# Mutating a nanobody against a DUF1232 domain-containing protein

The target is a DUF1232 domain-containing protein from the Bacteroidota/Chlorobiota group.

Target sequence: MGNYGRSEKDRQLTVDELTQGIAPEDEDEILDLVDRKLAERRRKHPIRTLLSDVGLLTRMVRDRTFSLAWSSRAVILGALLYFVLPTDATPDFLPVIGYLDDTVVLGIVIRRLSAEIDNYRLHLARR

Starting nanobody, numbered sequentially along the chain: DVQLQASGGGSVQAGGSLRLSCVASQNIVSLSILGWYRQVPGSQRERVALINGDISLYAGSVEGRFTISRDNAKNSIYLQMNNLKPEDSAVYYCRARGLSSYWGQGTQVTVSS

A model of the two together, with the target as the first chain:
Amino acid sequence: MGNYGRSEKDRQLTVDELTQGIAPEDEDEILDLVDRKLAERRRKHPIRTLLSDVGLLTRMVRDRTFSLAWSSRAVILGALLYFVLPTDATPDFLPVIGYLDDTVVLGIVIRRLSAEIDNYRLHLARR
Amino acid sequence: DVQLQASGGGSVQAGGSLRLSCVASQNIVSLSILGWYRQVPGSQRERVALINGDISLYAGSVEGRFTISRDNAKNSIYLQMNNLKPEDSAVYYCRARGLSSYWGQGTQVTVSS
Repeated sequence: MGNYGRSEKDRQLTVDELTQGIAPEDEDEILDLVDRKLAERRRKHPIRTLLSDVGLLTRMVRDRTFSLAWSSRAVILGALLYFVLPTDATPDFLPVIGYLDDTVVLGIVIRRLSAEIDNYRLHLARR
Repeated sequence: DVQLQASGGGSVQAGGSLRLSCVASQNIVSLSILGWYRQVPGSQRERVALINGDISLYAGSVEGRFTISRDNAKNSIYLQMNNLKPEDSAVYYCRARGLSSYWGQGTQVTVSS
């Protein structure tokens, strides 16, 4: 019984935790909440990279001319949900990532989806 | 484990008002995105209103007539419905969402012309 599958399974379980509660019906709701939170925080430039990453992920999901698998869409929506959840949410629901800054969670997702993001940039360049 | 109890539905004439309440069995209201949804038989459940912190969102068909609110101390979510129309008739469900999602059992609203 090898240990290699355990390490990869642990990383996949973290992604699965972000996506478990995401259904296609939640997409518009999450994106609407993101829009409102971005509008609220637009005057605070110290987190400009965070807002840029949120904007990128939002555009990828909203662009119906860009093909994005549900598994990738769910990861993006899970990260965006995490971004909009109340900041005082208890760590009990997120023992591993519940204490993480939004920048860290988005960074993990951006790295995980680097191929999809590169494809989206090419998609935009062809318009 | 977490239960939401919705109440306050009933029958009302068009133009009337109702206030829906939803009480959570545990202290989750301050930690959740909160919402009201409605469903008529044979249709998909539709979003009516959401509240997350100081941000509120409304369906276009109810904006200006409905107000979502919460009371963290009472673990309660409210929907004030004014100027009701027959097309507002539905079963109304409350929802509390973090990474997990909890739904109330629903309360019937019937608006007669």

Every structure and binding outcome here comes from prediction, not measurement.

## Mutant 1

How does Ile55Trp, in CDR2, compare with the starting nanobody?

It is favored by the calculation and becomes the running best. Isoleucine packs against the target's Arg36 and Lys37, whereas tryptophan lies against Leu33, Arg36 and Glu40. The broad ring plausibly covers more of this helix's greasy side-chain surface.

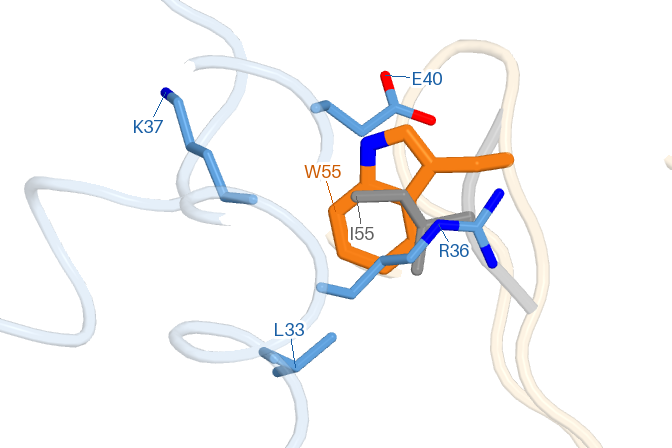
Ile55Trp, with the old side chain gray, the new one orange, and target Leu33, Arg36, Lys37 and Glu40 blue. Each close-up shows one of several predicted models, with close polar atoms joined by dashes; the text counts only contacts that most of the models share.

## Mutant 2

What does Ser30Gly/Ser32Gly/Ser100Arg do in CDR1 and CDR3?

It outperforms in silico, and all three replacements join the running best. The glycines, like the serines before them, only graze the target's loop around Pro86 and Ala89. Arg100 brushes target Gln20, where serine had no steady partner. Such faint contacts explain little, and no replacement can be credited individually.

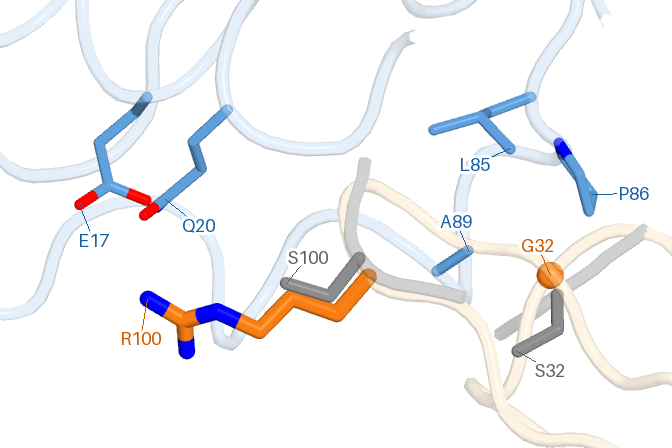
Ser100Arg and Ser32Gly near target Glu17, Gln20, Leu85, Pro86 and Ala89.

## Mutant 3

How does Gly32Met/Asn52Ser, in CDR1 and CDR2, fare?

It is predicted to weaken binding. Asn52 hydrogen-bonds to the backbone of target Val84 and rests on Pro86; the shorter serine merely skims both. Methionine adds bulk without gaining packing. The lost bond is a plausible cause, though either replacement could contribute.

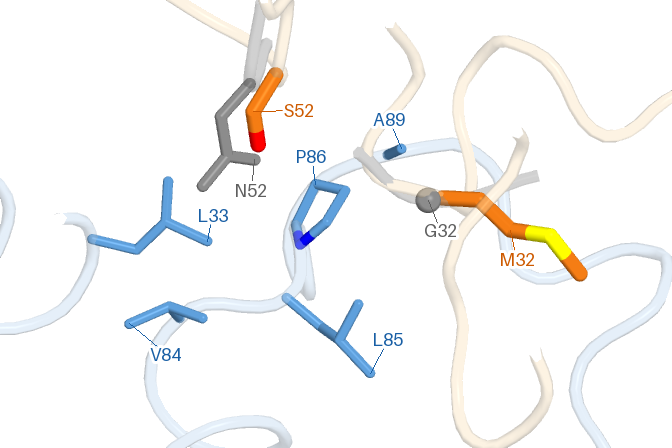
Asn52Ser and Gly32Met near target Val84, Leu85, Pro86 and Ala89.

## Mutant 4

What follows from Gly30Tyr/Gly32Asp/Leu50Pro, in CDR1 and CDR2?

The calculation strongly disfavors it, finding no reliable binding arrangement. In the running best, Leu50 packs against target Glu29 and Leu33. Proline may remove that packing and distort the strand, while the glycine replacements bring bulk and charge beside the target's loop.

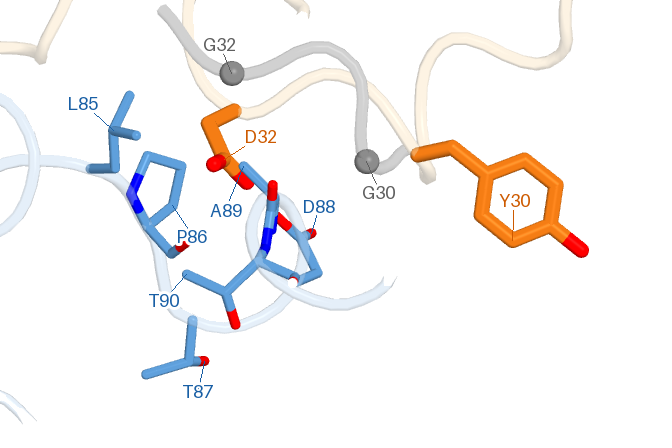
Gly32Asp and Gly30Tyr, overlaid on the earlier pose, near target Leu85 through Thr90.

## Mutant 5

How does Val29Ala/Gly30Leu/Arg97Ser, in CDR1 and CDR3, compare?

It underperforms badly in silico, and its placement is uncertain. Arg97 forms salt bridges with target Asp26 and Glu29 and leans on Leu81; serine has neither the charge nor the reach. Shrinking Val29, which rests on target Asp88, may also cost something.

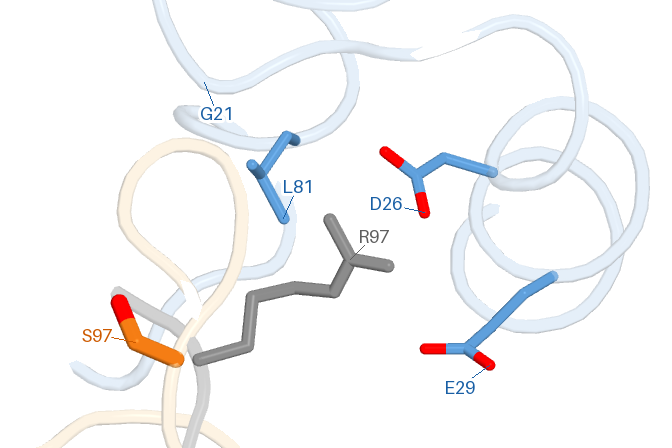
Arg97Ser, overlaid on the earlier pose, near target Gly21, Asp26, Glu29 and Leu81.

## Mutant 6

What is the effect of Ile33Asp/Leu50Ile/Ser56His, in CDR1 and CDR2?

It is computed to be highly unfavorable, with no dependable pose. The binder's Ile33 sits against target Leu33 and Leu85, a hydrophobic patch where burying aspartate's charge is probably costly. The other two replacements are not tested separately.

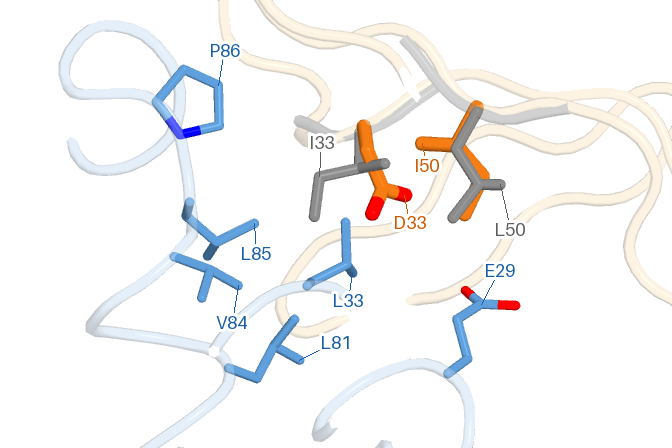
Ile33Asp and Leu50Ile, overlaid on the earlier pose, near target Glu29, Leu33 and Leu85.

## Mutant 7

How does Ile33Val/Leu50Pro/Arg95His, spanning all three CDRs, perform?

It is predicted to weaken binding greatly, and no clear pose emerges. Arg95 pairs with target Asp26 and Glu29, a role poorly suited to the shorter, mostly neutral histidine. Both hydrophobic contacts with target Leu33 from positions 33 and 50 are also altered, so the cause stays open.

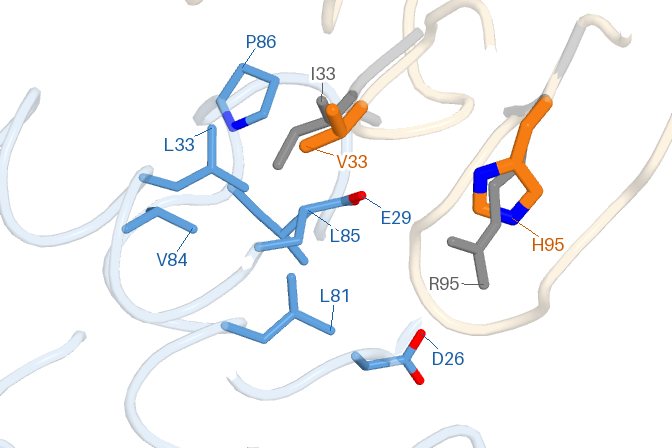
Ile33Val and Arg95His, overlaid on the earlier pose, near target Asp26, Glu29, Leu33 and Leu85.

## Mutant 8

What does Gly30Asn do alone in CDR1?

The calculation disfavors it. Glycine grazes target Asp88 and Ala89; asparagine also reaches Thr90 and Pro91, but every touch remains light. The contacts do not explain the decline, though glycine's backbone freedom may matter.

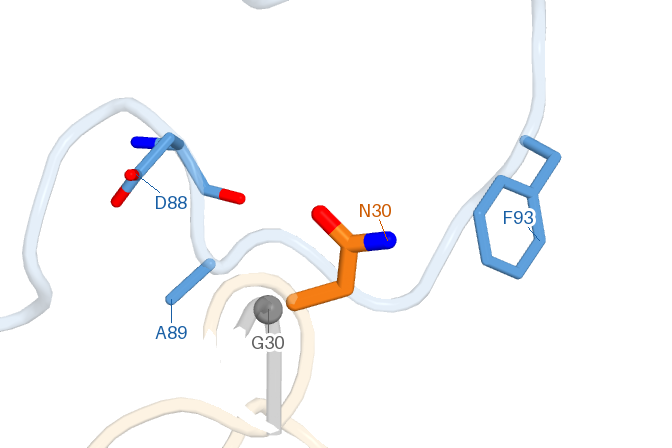
Gly30Asn near target Asp88, Ala89 and Phe93.

## Mutant 9

How does Trp55Ile/Leu99Phe, in CDR2 and CDR3, compare?

The prediction is essentially unchanged, so the running best stays. Leu99 packs against target Tyr82, Leu85 and Phe93. Phenylalanine trades Phe93 for a wider patch including target Leu18, Leu81, Leu94 and Ile97, while position 55 returns to its original contacts. A gain at 99 may offset the loss of tryptophan.

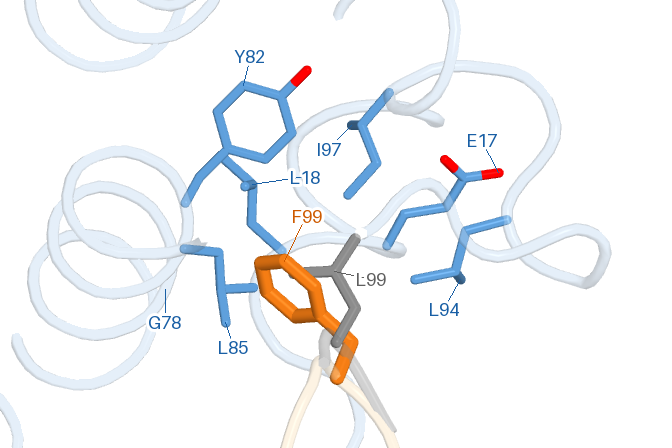
Leu99Phe near target Leu18, Tyr82, Leu85, Leu94 and Ile97.

## Mutant 10

What happens with Arg95Gln/Arg97Asn in CDR3?

It is strongly disfavored by the calculation and cannot be placed reliably. Both arginines pair with target Asp26 and Glu29. Amides can donate hydrogen bonds but carry no charge, suggesting that polarity alone is insufficient at this acidic patch.

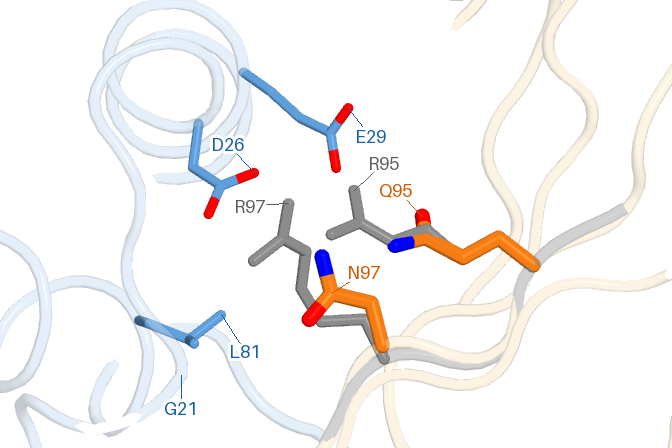
Arg97Asn and Arg95Gln, overlaid on the earlier pose, near target Asp26, Glu29 and Leu81.

## Mutant 11

How does Ile33Leu/Ser56Arg, in CDR1 and CDR2, fare?

It underperforms in silico. The new leucine keeps target Leu85 but exchanges target Leu33 for Pro86, and the binder's Trp55 also loses that leucine. Ser56 grazes target Arg36, whereas arginine finds no steady partner, perhaps through repulsion. Either replacement could be responsible.

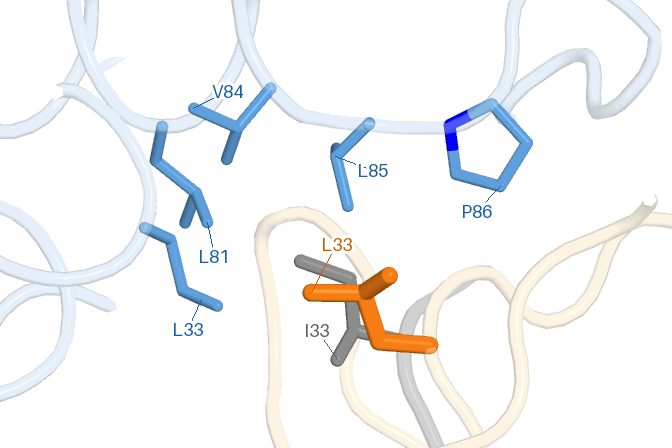
Ile33Leu near target Leu33, Leu81, Val84, Leu85 and Pro86.

## Mutant 12

What does Ile33Val/Arg95Gly/Gly98Phe do in CDR1 and CDR3?

It is computed to be very unfavorable, leaving the pose unresolved. Glycine cannot supply Arg95's salt bridges, and valine trims a hydrophobic contact. Phenylalanine might also crowd target Leu81 and Leu85, which Gly98 only skims.

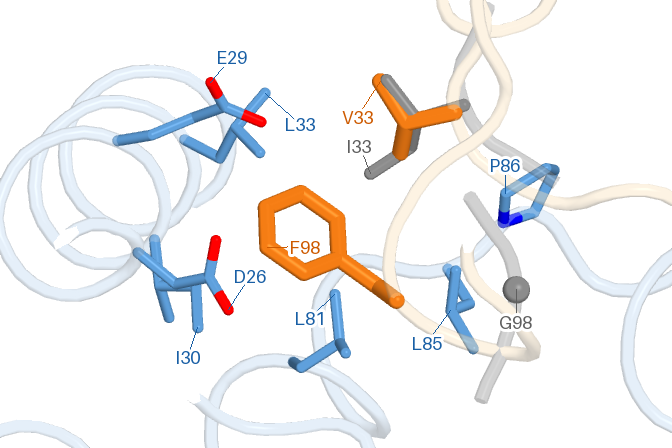
Gly98Phe and Ile33Val, overlaid on the earlier pose, near target Leu33, Leu81 and Leu85.

## Mutant 13

What is the effect of Gly98Asn alone in CDR3?

It is about neutral in the calculation and is not kept. Asparagine packs against target Leu85 and hydrogen-bonds to the Thr90 backbone. However, the binder's Leu99 loses target Leu85 and its Ile33 loses target Leu33, so gains and losses may cancel.

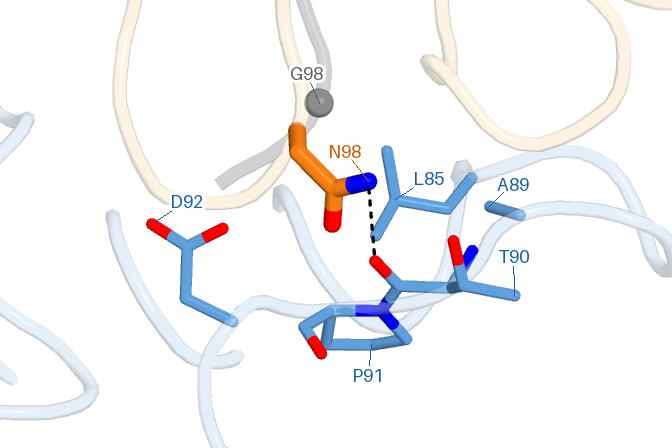
Gly98Asn near target Leu85, Thr90, Pro91 and Asp92.

## Mutant 14

How does Trp55Met, in CDR2, compare?

It performs about equally in silico, and tryptophan stays. Methionine keeps the packing on target Arg36 but loses Leu33. A long, flexible hydrophobic side chain apparently serves here, so aromaticity seems dispensable.

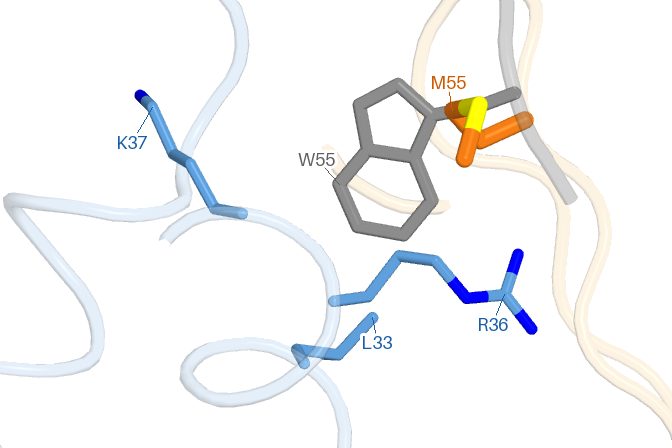
Trp55Met near target Leu33, Arg36 and Lys37.

## Mutant 15

What follows from Gly32Ser/Arg97Leu/Arg100Ile, in CDR1 and CDR3?

Binding is predicted to weaken sharply, with no trustworthy pose. Leucine might preserve Arg97's packing on target Leu81, but cannot pair with Asp26 or Glu29. Positions 32 and 100 make only light contacts in the running best, leaving Arg97 the likeliest suspect.

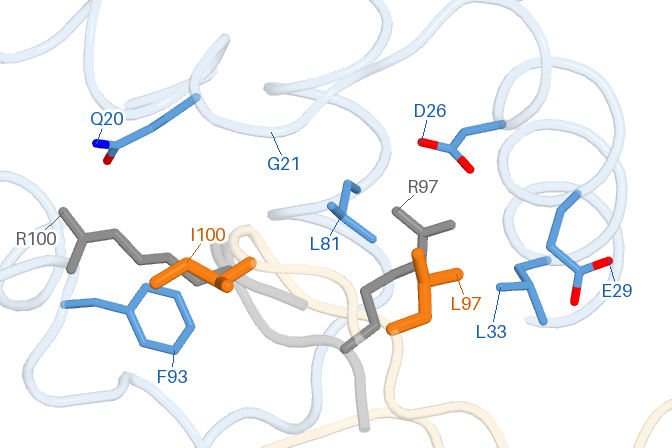
Arg97Leu and Arg100Ile near target Gln20, Asp26, Glu29 and Leu81.

## Mutant 16

How does Gly30Pro/Leu50Asp/Asn52Asp, in CDR1 and CDR2, perform?

It falls far behind in silico, without a credible pose. Asp50 would put negative charge beside target Glu29 and Leu33, and Asp52 lacks the amide donor that suits the Val84 backbone. Proline also restricts CDR1. Any of these could contribute.

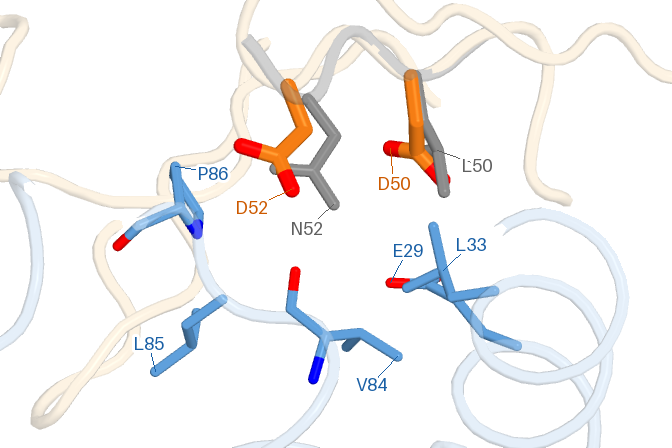
Asn52Asp and Leu50Asp, overlaid on the earlier pose, near target Glu29, Leu33 and Val84.

## Mutant 17

What does Ser56Asp/Arg95Asn do in CDR2 and CDR3?

The calculation heavily disfavors it and gives no settled arrangement. Aspartate could in principle pair with target Arg36, but any such benefit probably cannot repay the loss of Arg95's salt bridges to Asp26 and Glu29.

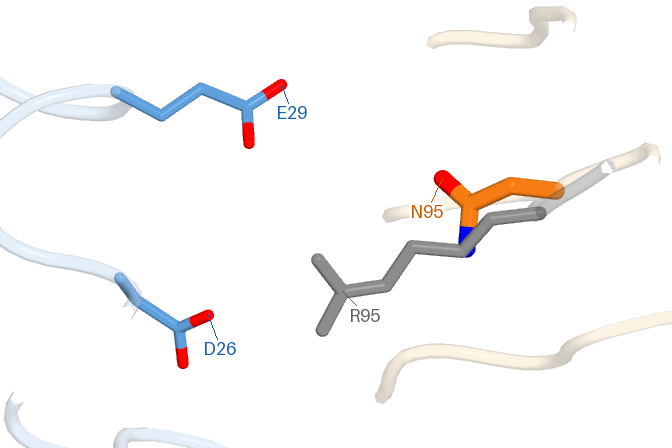
Arg95Asn near target Asp26 and Glu29.

## Mutant 18

How does Gly98Asn/Leu99Ile, in CDR3, compare?

It is predicted to strengthen binding greatly and becomes the running best. Asn98 hydrogen-bonds to the backbone of target Thr90 and Asp92 and packs against Pro91 and Asp92. Ile99 keeps leucine's partners, target Tyr82, Leu85 and Phe93, and adds Leu18. The binder's Gly30 and Arg100 gain hydrogen bonds to target Thr90 and Asp92, respectively.

Gly98Asn alone is neutral, so isoleucine may help seat the loop. Since Leu99Ile is not tested alone, the credit belongs to the pair.

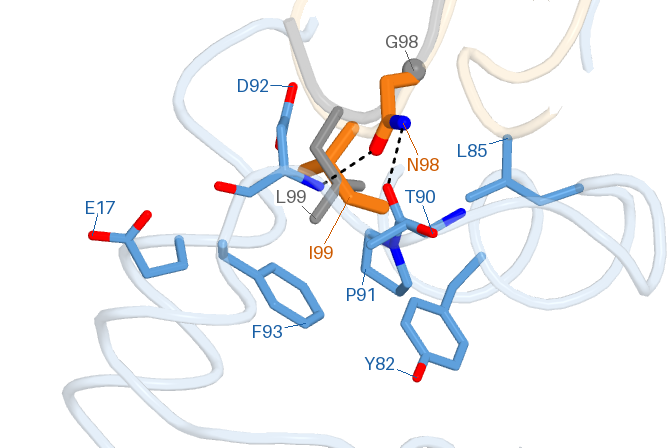
Leu99Ile and Gly98Asn near target Tyr82, Leu85, Thr90, Pro91, Asp92 and Phe93.

## What the target wants from a binder

The best design overall carries Ser30Gly/Ser32Gly/Ile55Trp/Gly98Asn/Leu99Ile/Ser100Arg and far outperforms the start in silico.

Final sequence: DVQLQASGGGSVQAGGSLRLSCVASQNIVGLGILGWYRQVPGSQRERVALINGDWSLYAGSVEGRFTISRDNAKNSIYLQMNNLKPEDSAVYYCRARNIRSYWGQGTQVTVSS

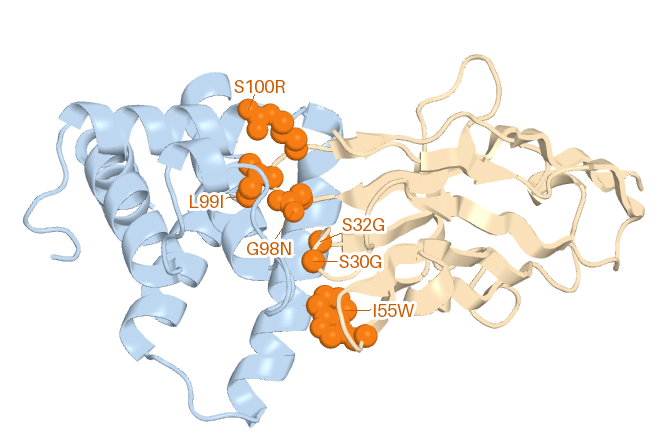
The final complex, with the target pale blue, the binder pale orange, and side chains differing from the start as orange spheres.

The predictions favor positive charge facing the target's acidic residues. The binder's Arg95 and Arg97 engage Asp26, with Arg95 also reaching Glu29. Its framework Arg47 pairs with target Asp32, and its Arg100 with target Glu17 and Asp92.

They also favor hydrophobic side chains: binder Ile33 against target Leu85, binder Leu50 and Leu57 against target Leu33, and tryptophan or methionine at 55 along target Arg36. Isoleucine at 99 suits the patch formed by target Leu18, Tyr82, Leu85 and Phe93.

Along the target's exposed backbone, the calculations favor hydrogen-bond donors: binder Asn52 at Val84 and, alongside Ile99, binder Asn98 at Thr90 and Asp92. Glycine suits binder positions 30 and 32.

The predictions argue against removing Arg95 or Arg97, placing acids at 33, 50 or 52, putting proline at 50, and enlarging position 30. Only the last warning is backed by a single replacement; the others are inferred from combined mutants.